User: Which surface does this minibinder cover on its target, a CBS domain-containing protein from Thermococci?

Target: MRVMDMKAPIKVYMTKKLLGVKPSTSVQEASRLMMEFDVGSLVVINDDGNVVGFFTKSDIIRRVIVPGLPYDIPVERIMTRNLITANVNTPLGEVLRKMAEHRIKHILIEEEGKIVGIFTLSDLLEASRRRLETAISAE

Starting binder: SMSERMQKLAQEYKDIFVSLVDILDDEGVLDVTVDIVIVDGQVYLFVRIFNRKGKEEQVILVNVVKPNE

Backbone model:
Amino acid sequence: MRVMDMKAPIKVYMTKKLLGVKPSTSVQEASRLMMEFDVGSLVVINDDGNVVGFFTKSDIIRRVIVPGLPYDIPVERIMTRNLITANVNTPLGEVLRKMAEHRIKHILIEEEGKIVGIFTLSDLLEASRRRLETAISAE
Amino acid sequence: SMSERMQKLAQEYKDIFVSLVDILDDEGVLDVTVDIVIVDGQVYLFVRIFNRKGKEEQVILVNVVKPNE
């Protein structure tokens, strides 16, 4: 059983280790990295070390698979550029409300304009992820 | 009253958690319950999330401020 403090700053709960790719990285290679490292999202980092984009497995489905685009296109063609963020000191309750309002499962965490972490809803829905895995297996 | 404030807060968090679970599971949230629990003078909201089969999937305790503030 986990106790979550809705008034605690999000930095207490965020994941600091971000996985990123270059804008020129192909969707196929990005997908391979997501599988290899077992992550649902990647940041896109330019040569200057700045986060310029973000995308999820769902974005790949919506923006590559469904439209039938080639898998060798660069992630910069399908990445989200208008990043939705929260400051490291934002209370958890406020972060959750923002995620619900924007209908997002991943939110980037910033400090002084830099992306320093990510917060995801995956821990809240561990049983839902397990159920999805079971359904896939039954196919 | 404090009881009314806590009930409003509980409903607010219930609505938030329902929205979050619904985002993550297109068909998955059957019910979310929120109860007020007092442990050693601290007030918590006890959030339980249930799947379509009525099984408890997640239990979250929400720490809130002391009632007299």
């Amino acid at each position: 059983m986990r106790v979550m403090d809705m008034k605690a700053p999000i930095k207490v709960y965020m994941t600091k280790k971000l996985l990123g790719v270059k804008p020129s990285t192909s969707v196929q290679e990005a997908s391979r990295l997501m599988m290899e490292f077992d992550v649902g999202s990647l940041v896109v980092i330019n040569d200057d070390g700045n986060v310029v984009g973000f995308f999820t497995k769902s974005d790949i489905i919506r923006r590559v698979i469904v439209p039938g685009l080639p898998y060798d296109i660069p992630v910069e063609r399908i990445m989200t550029r208008n990043l939705i963020t929260a400051n490291v000191n934002t209370p958890l309750g406020e972060v959750l409300r923002k995620m619900a309002e924007h209908r997002i499962k991943h939110i980037l965490i910033e400090e002084e304009g830099k992306i320093v972490g990510i917060f995801t809803l995956s821990d809240l829905l561990e049983a839902s992820r397990r159920r999805l895995e079971t359904a896939i297996s039954a196919e | 009253s404090m009881s009314e404030r806590m009930q409003k807060l509980a409903q607010e968090y219930k609505d938030i958690f329902v929205s979050l679970v619904d985002i993550l599971d297109d068909e998955g949230v059957l019910d979310v319950t929120v109860d007020i629990v007092i442990v050693d003078g601290q007030v918590y909201l006890f959030v339980r999330i249930f799947n379509r089969k009525g099984k408890e999937e997640q239990v979250i305790l929400v720490n809130v401020v002391k009632p007299n503030e």

Reply: The modelled site spans the target's N-terminal strand, two helical stretches and nearby loops, mixing hydrophobic and charged side chains. All structures and binding effects here come from computed models of the complex and assessments of their interfaces, with nothing measured.

User: What does I23Y do in the first round?

Reply: It is predicted to be harmful. Position 23 lies in the binder's helix, but neither this variant nor the start docks convincingly, so contacts cannot explain the difference. The start remains the parent sequence, meaning the best design so far, on which each round builds.

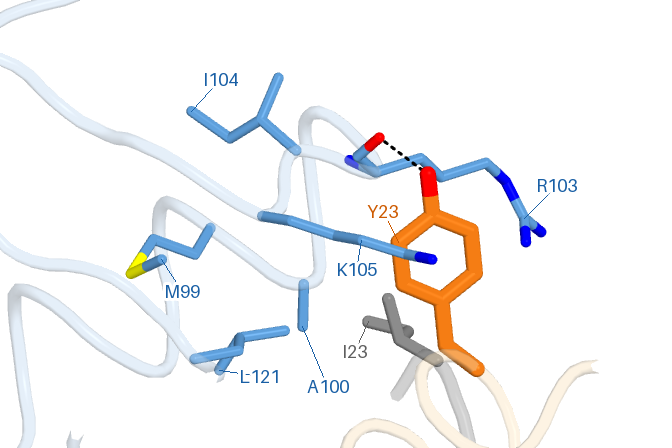
I23Y near target R103, K105 and L121, with the old side chain gray, the new one orange and target residues blue. Each close-up shows one of several predicted models, with close polar atoms joined by dashes; only those that persist from model to model count as bonds in the text.

User: And I23V+Y44A?

Reply: The pair is predicted to be harmless but brings no gain, so it is dropped. V23 rests against target R103 and K105, while A44, in the binder's second strand, makes no consistent contact.

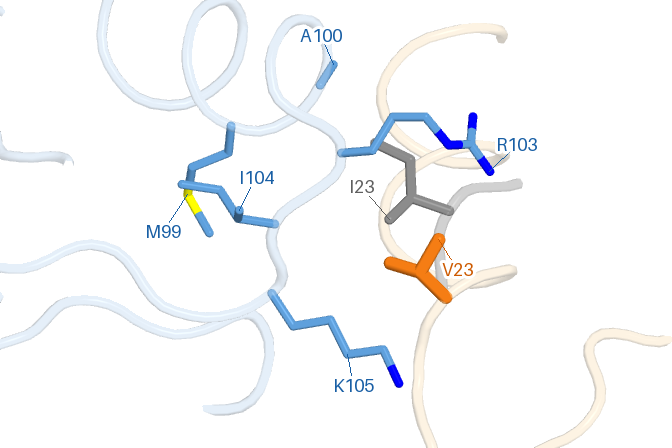
I23V beside target A100, R103 and K105.

User: What about E57H+V65I?

Reply: These are also predicted to be harmless, and the parent sequence stays. Both sit in the binder's third strand, and docking is uncertain with or without them.

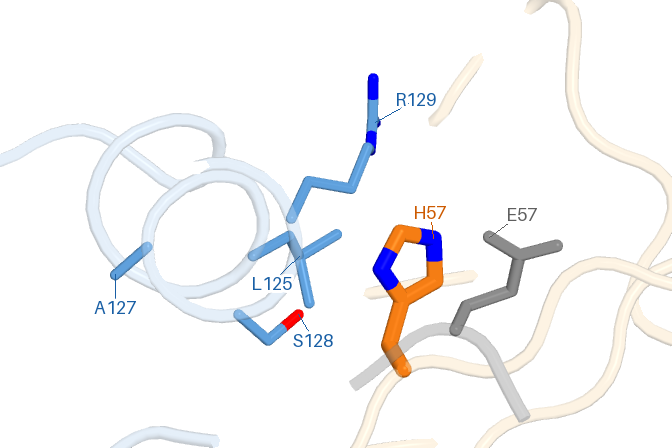
E57H with target L125, S128 and R129.

User: How does V62A fare?

Reply: It is predicted to be very helpful and enters the parent sequence. The binder now takes a well-defined position, with A62, in its third strand, against target M6. Valine's branched side chain may be too bulky here, whereas a single methyl fits.

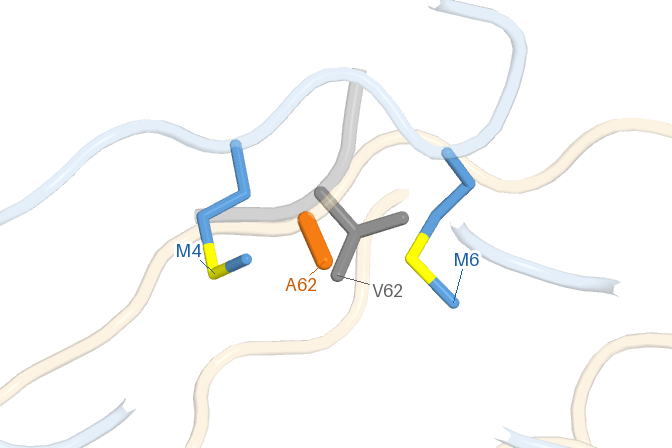
V62A next to target M4 and M6.

User: What happens with D26Y?

Reply: This substitution is predicted to be very harmful. D26, in the loop after the binder's helix, forms a salt bridge with target K105. Tyrosine replaces the negative charge with a large ring, which plausibly explains why docking becomes unreliable.

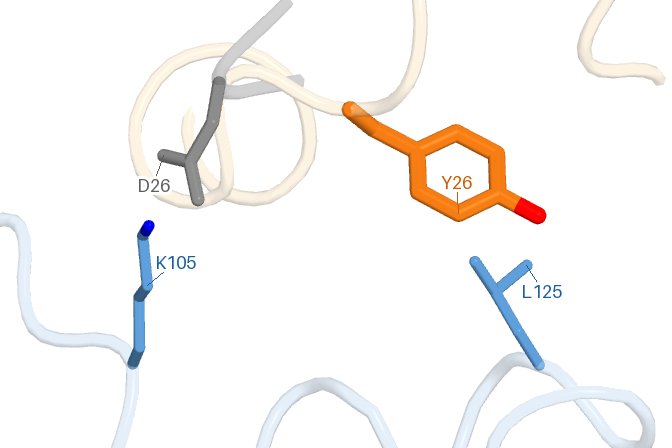
D26Y laid onto the earlier design's pose, near target K105 and L125.

User: And E12D+Y13E?

Reply: Together they are predicted to be very harmful. In the parent's helix, E12 pairs with target R97, and Y13 lies against target M6 and G93. The variant has no dependable placement. Either shortening the acid or trading the ring for a charge could be responsible.

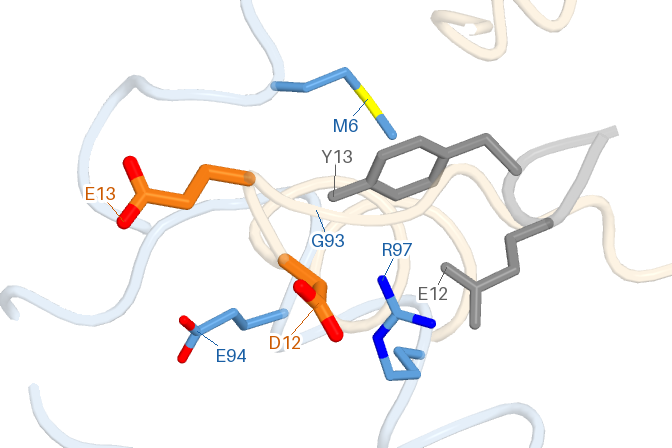
E12D+Y13E laid onto the earlier design's pose, with target M6, G93 and R97.

User: What comes of I16Y+N68K?

Reply: The prediction is strongly harmful, with docking again uncertain. Binder I16 sits in the helix against target L96 and R97, while N68, in the tail, has no lasting contact. Crowding by tyrosine is the likelier cause, though this round cannot separate the two.

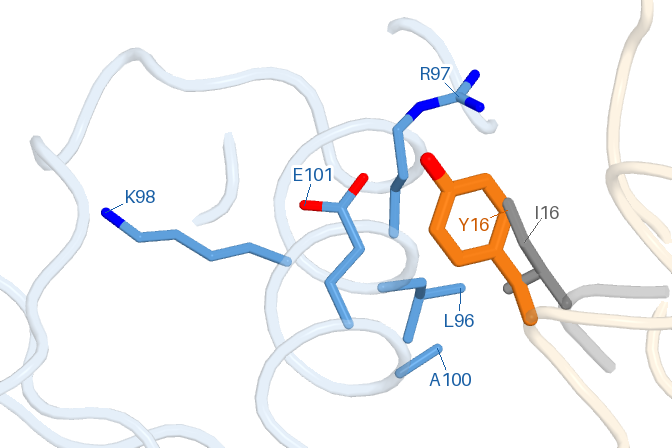
I16Y laid onto the earlier design's pose, by target L96, R97 and A100.

User: What does A62G do?

Reply: It is predicted to be harmful, so alanine stays. G62 makes backbone hydrogen bonds with target M4 and M6, but the binder shifts. It gains contacts with target V3, S128 and R129, while its Y13 loses target G93 and its F17 loses target M6 and L96. Alanine seems the best size tried, filling space that glycine leaves empty without valine's bulk.

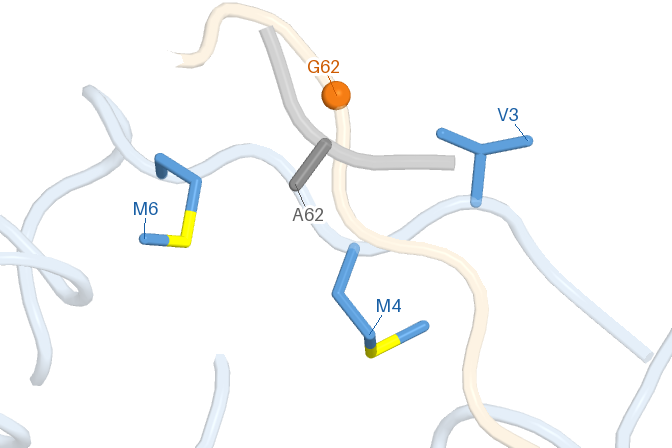
A62G alongside target V3, M4 and M6.

User: How about D22Y?

Reply: It is predicted to be very harmful. The binder's helix gives up its salt bridge from D22 to target R103, and no clear binding mode remains. As at position 26, an acid appears to suit this basic target loop.

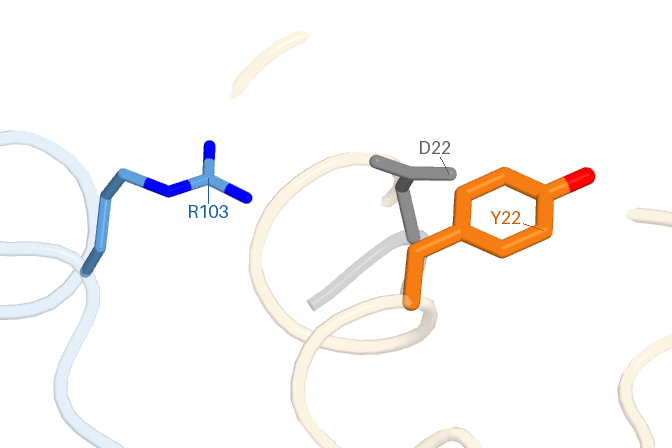
D22Y with target R103.

User: And Y13F?

Reply: This too is predicted to be very harmful. Phenylalanine keeps the ring that meets target M6 and G93, yet the binder no longer docks reliably. The hydroxyl seems to matter, although the contacts do not show why.

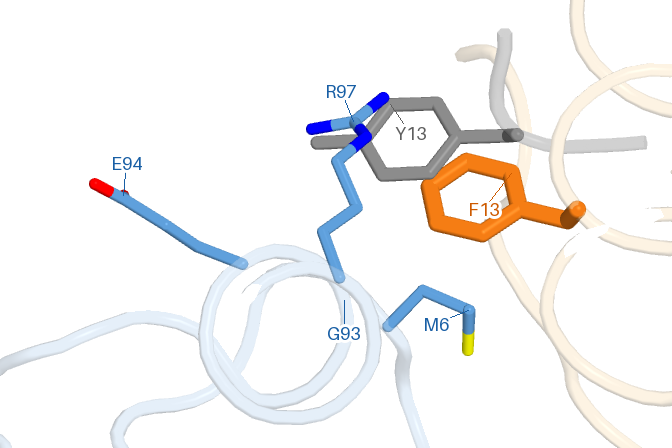
Y13F among target M6, G93, E94 and R97.

User: What is the effect of G54T+V65G?

Reply: The pair is predicted to be very helpful, and both join the parent sequence. Binder loop position 54 has no persistent target contact before or after. In the third strand, G65 grazes target K7, where valine had no steady partner. Binder K66 gains a backbone hydrogen bond to K7, while binder E12 loses its bridge to target R97. Glycine's flexibility may help the strand's end settle, but either substitution could contribute.

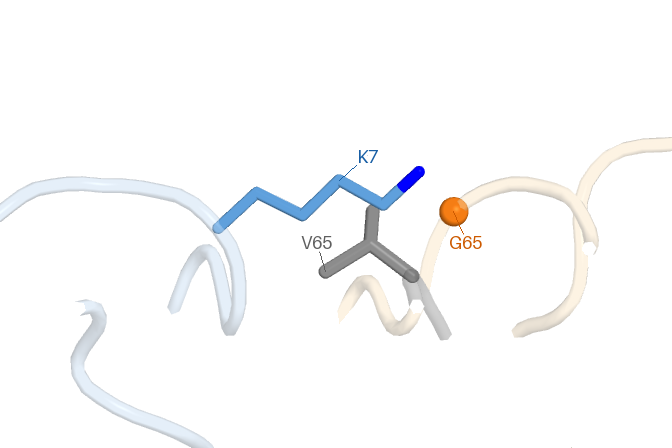
V65G near target K7, with the old binder laid onto the new pose.

User: What about Q58M?

Reply: It is predicted to be harmless, with no advantage, and is not kept. In the third strand, glutamine touches target L125 and R129. Methionine keeps only L125, while binder V59 gains a backbone hydrogen bond to target S128, perhaps offsetting the loss.

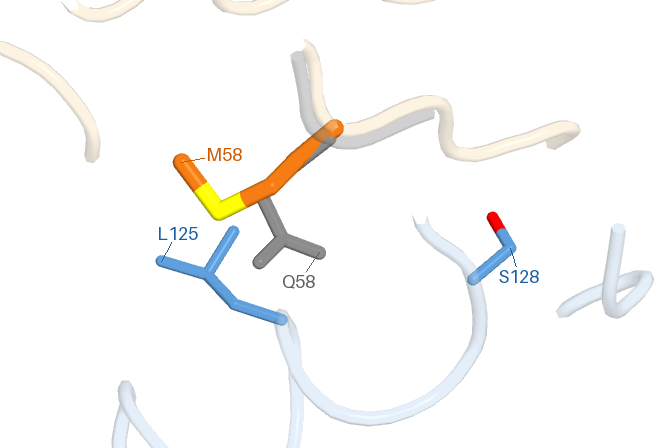
Q58M near target L125 and S128, with the old binder laid onto the new pose.

User: How does L20R fare?

Reply: It is predicted to be very harmful. L20 reaches from the binder's helix into a hydrophobic patch of target L96, M99, A100 and L121. With arginine the complex is poorly defined, probably because burying a long, charged side chain is costly.

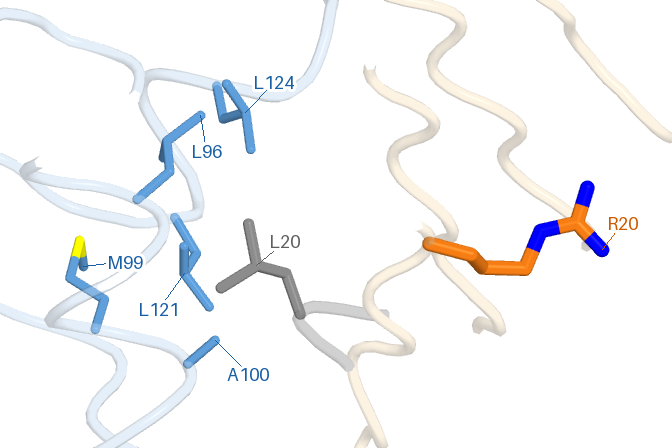
L20R laid onto the earlier design's pose, among target L96, M99, A100 and L121.

User: And Y13H?

Reply: Histidine is predicted to be harmful. It keeps tyrosine's contact with target M6 but loses G93. A polar ring may be a partial stand-in, although the larger setback with phenylalanine comes from a different parent sequence.

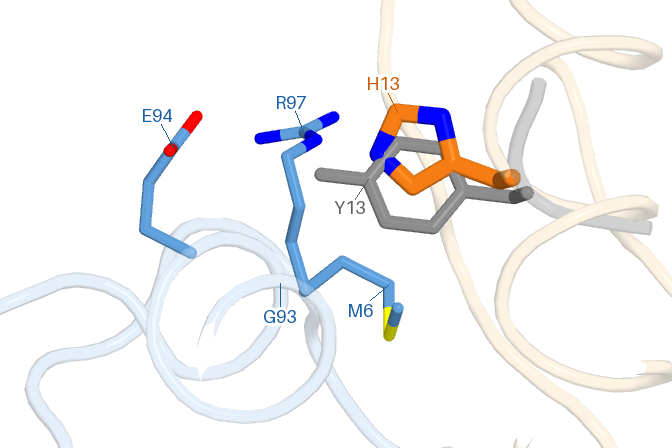
Y13H with target M6, G93, E94 and R97.

User: What does L20E do?

Reply: It is predicted to be very harmful, and the binder loses its settled position over target L96, M99, A100 and L121. Since both charges fail, this patch most likely needs a nonpolar partner.

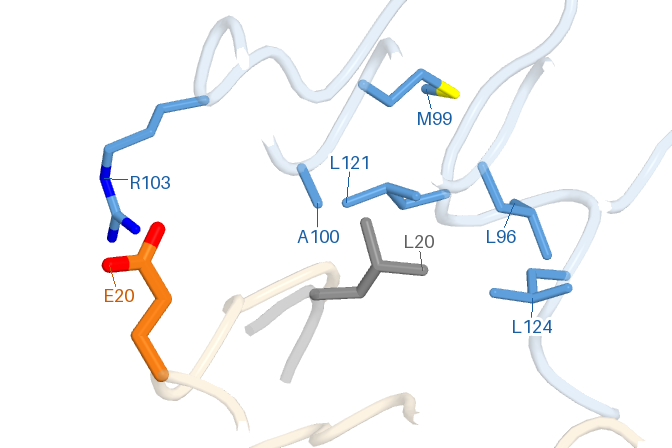
L20E laid onto the earlier design's pose, near target L96, M99, R103 and L121.

User: What happens with G65Q?

Reply: This substitution is predicted to be harmful. Glutamine lies more fully against target K7, binder E12 regains target R97, and binder Y44 reaches target V3. However, binder K66 loses its backbone hydrogen bond to K7. The backbone geometry that glycine allows may outweigh the added contacts.

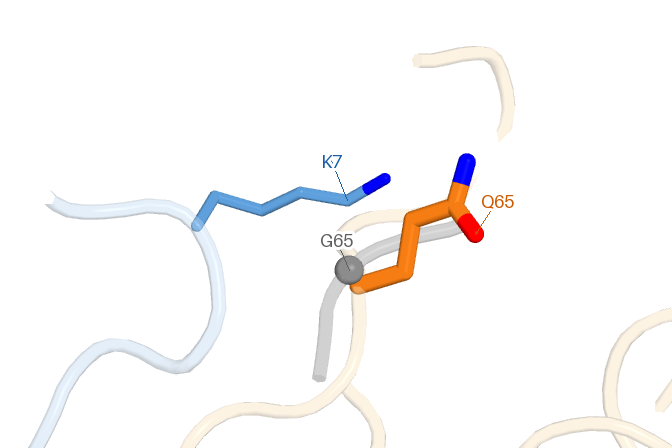
G65Q beside target K7.

User: And V64Y?

Reply: It is predicted to be harmless, leaving the parent sequence unchanged. Valine, in the third strand, only brushes target M6 and K7. Tyrosine presses against M6, but binder Y13 loses target M6 and G93, and binder F17 loses target L96. The ring seems to trade one set of contacts for another.

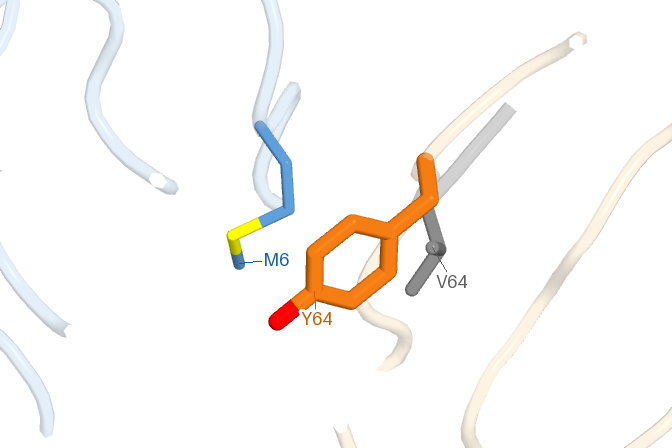
V64Y next to target M6.

User: How about L24R?

Reply: The prediction is very harmful. L24, near the end of the binder's helix, nestles against target L121 and L125. Arginine leaves docking unresolved, presumably because its charge is a poor match for those leucines.

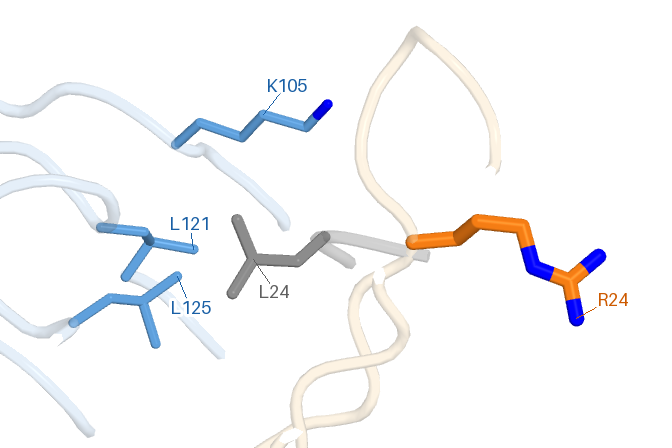
L24R laid onto the earlier design's pose, with target K105, L121 and L125.

User: What does F46D do?

Reply: It is predicted to be helpful and is carried forward. In the second strand, phenylalanine touches target M1, whereas aspartate has no stable target contact. Elsewhere, binder E12 and E69 gain salt bridges with target R97 and K7 respectively, and binder I49 meets target L125, though binder K66 loses its hydrogen bond to K7. The benefit looks indirect, perhaps a small adjustment in how the binder sits.

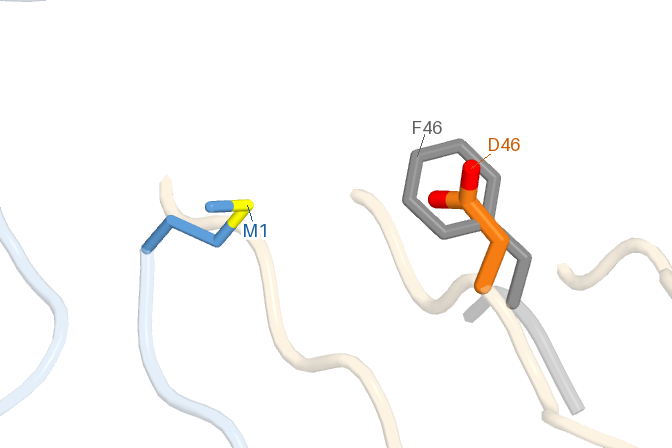
F46D with target M1.

User: Which design is best overall?

Reply: The one carrying F46D+G54T+V62A+V65G, which has a confidently modelled interface and is predicted to bind far better than the start.

Final binder: SMSERMQKLAQEYKDIFVSLVDILDDEGVLDVTVDIVIVDGQVYLDVRIFNRKTKEEQVILANVGKPNE

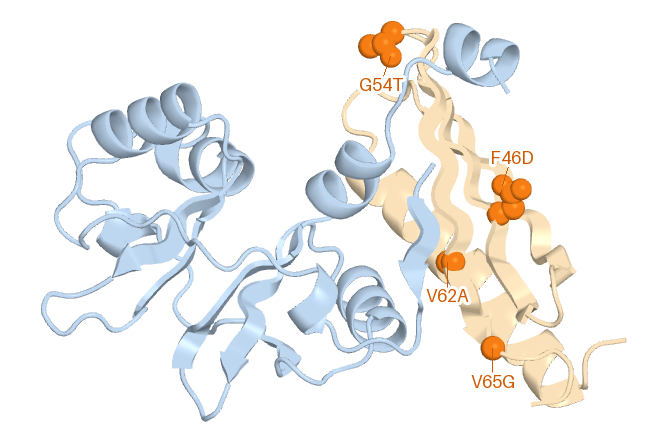
The whole final complex, with the target pale blue, the binder pale orange and side chains that differ from the start as orange spheres.

User: So what does this target want from a binder?

Reply: The predictions favor a helix with a hydrophobic face edged by acids. Binder I16, F17, L20, I23 and L24 cover the surface around target L96, A100, L121 and L125. Binder E12, D22 and D26 pair with target R97, R103 and K105 respectively. At binder position 13, tyrosine outperforms every alternative tried.

They also favor a strand that pairs with the target's N-terminus. Binder V59, L61 and N63 make backbone hydrogen bonds along target R2, M4 and M6, while binder I60 adds nonpolar contact with target M4 and L124. On either side, binder E56 and E69 bridge to target R129 and K7. Small residues suit two spots on this strand: alanine at 62 and, on less direct evidence, glycine at 65.

The models argue against burying charge at binder positions 20 or 24, replacing the acids at 22 or 26 with tyrosine, and using valine or glycine at 62. Tyrosine at 23, and possibly at 16, is also disfavored. A larger side chain that adds a contact, as at 64 or 65, can cost others nearby, so each substitution is best judged across the whole interface.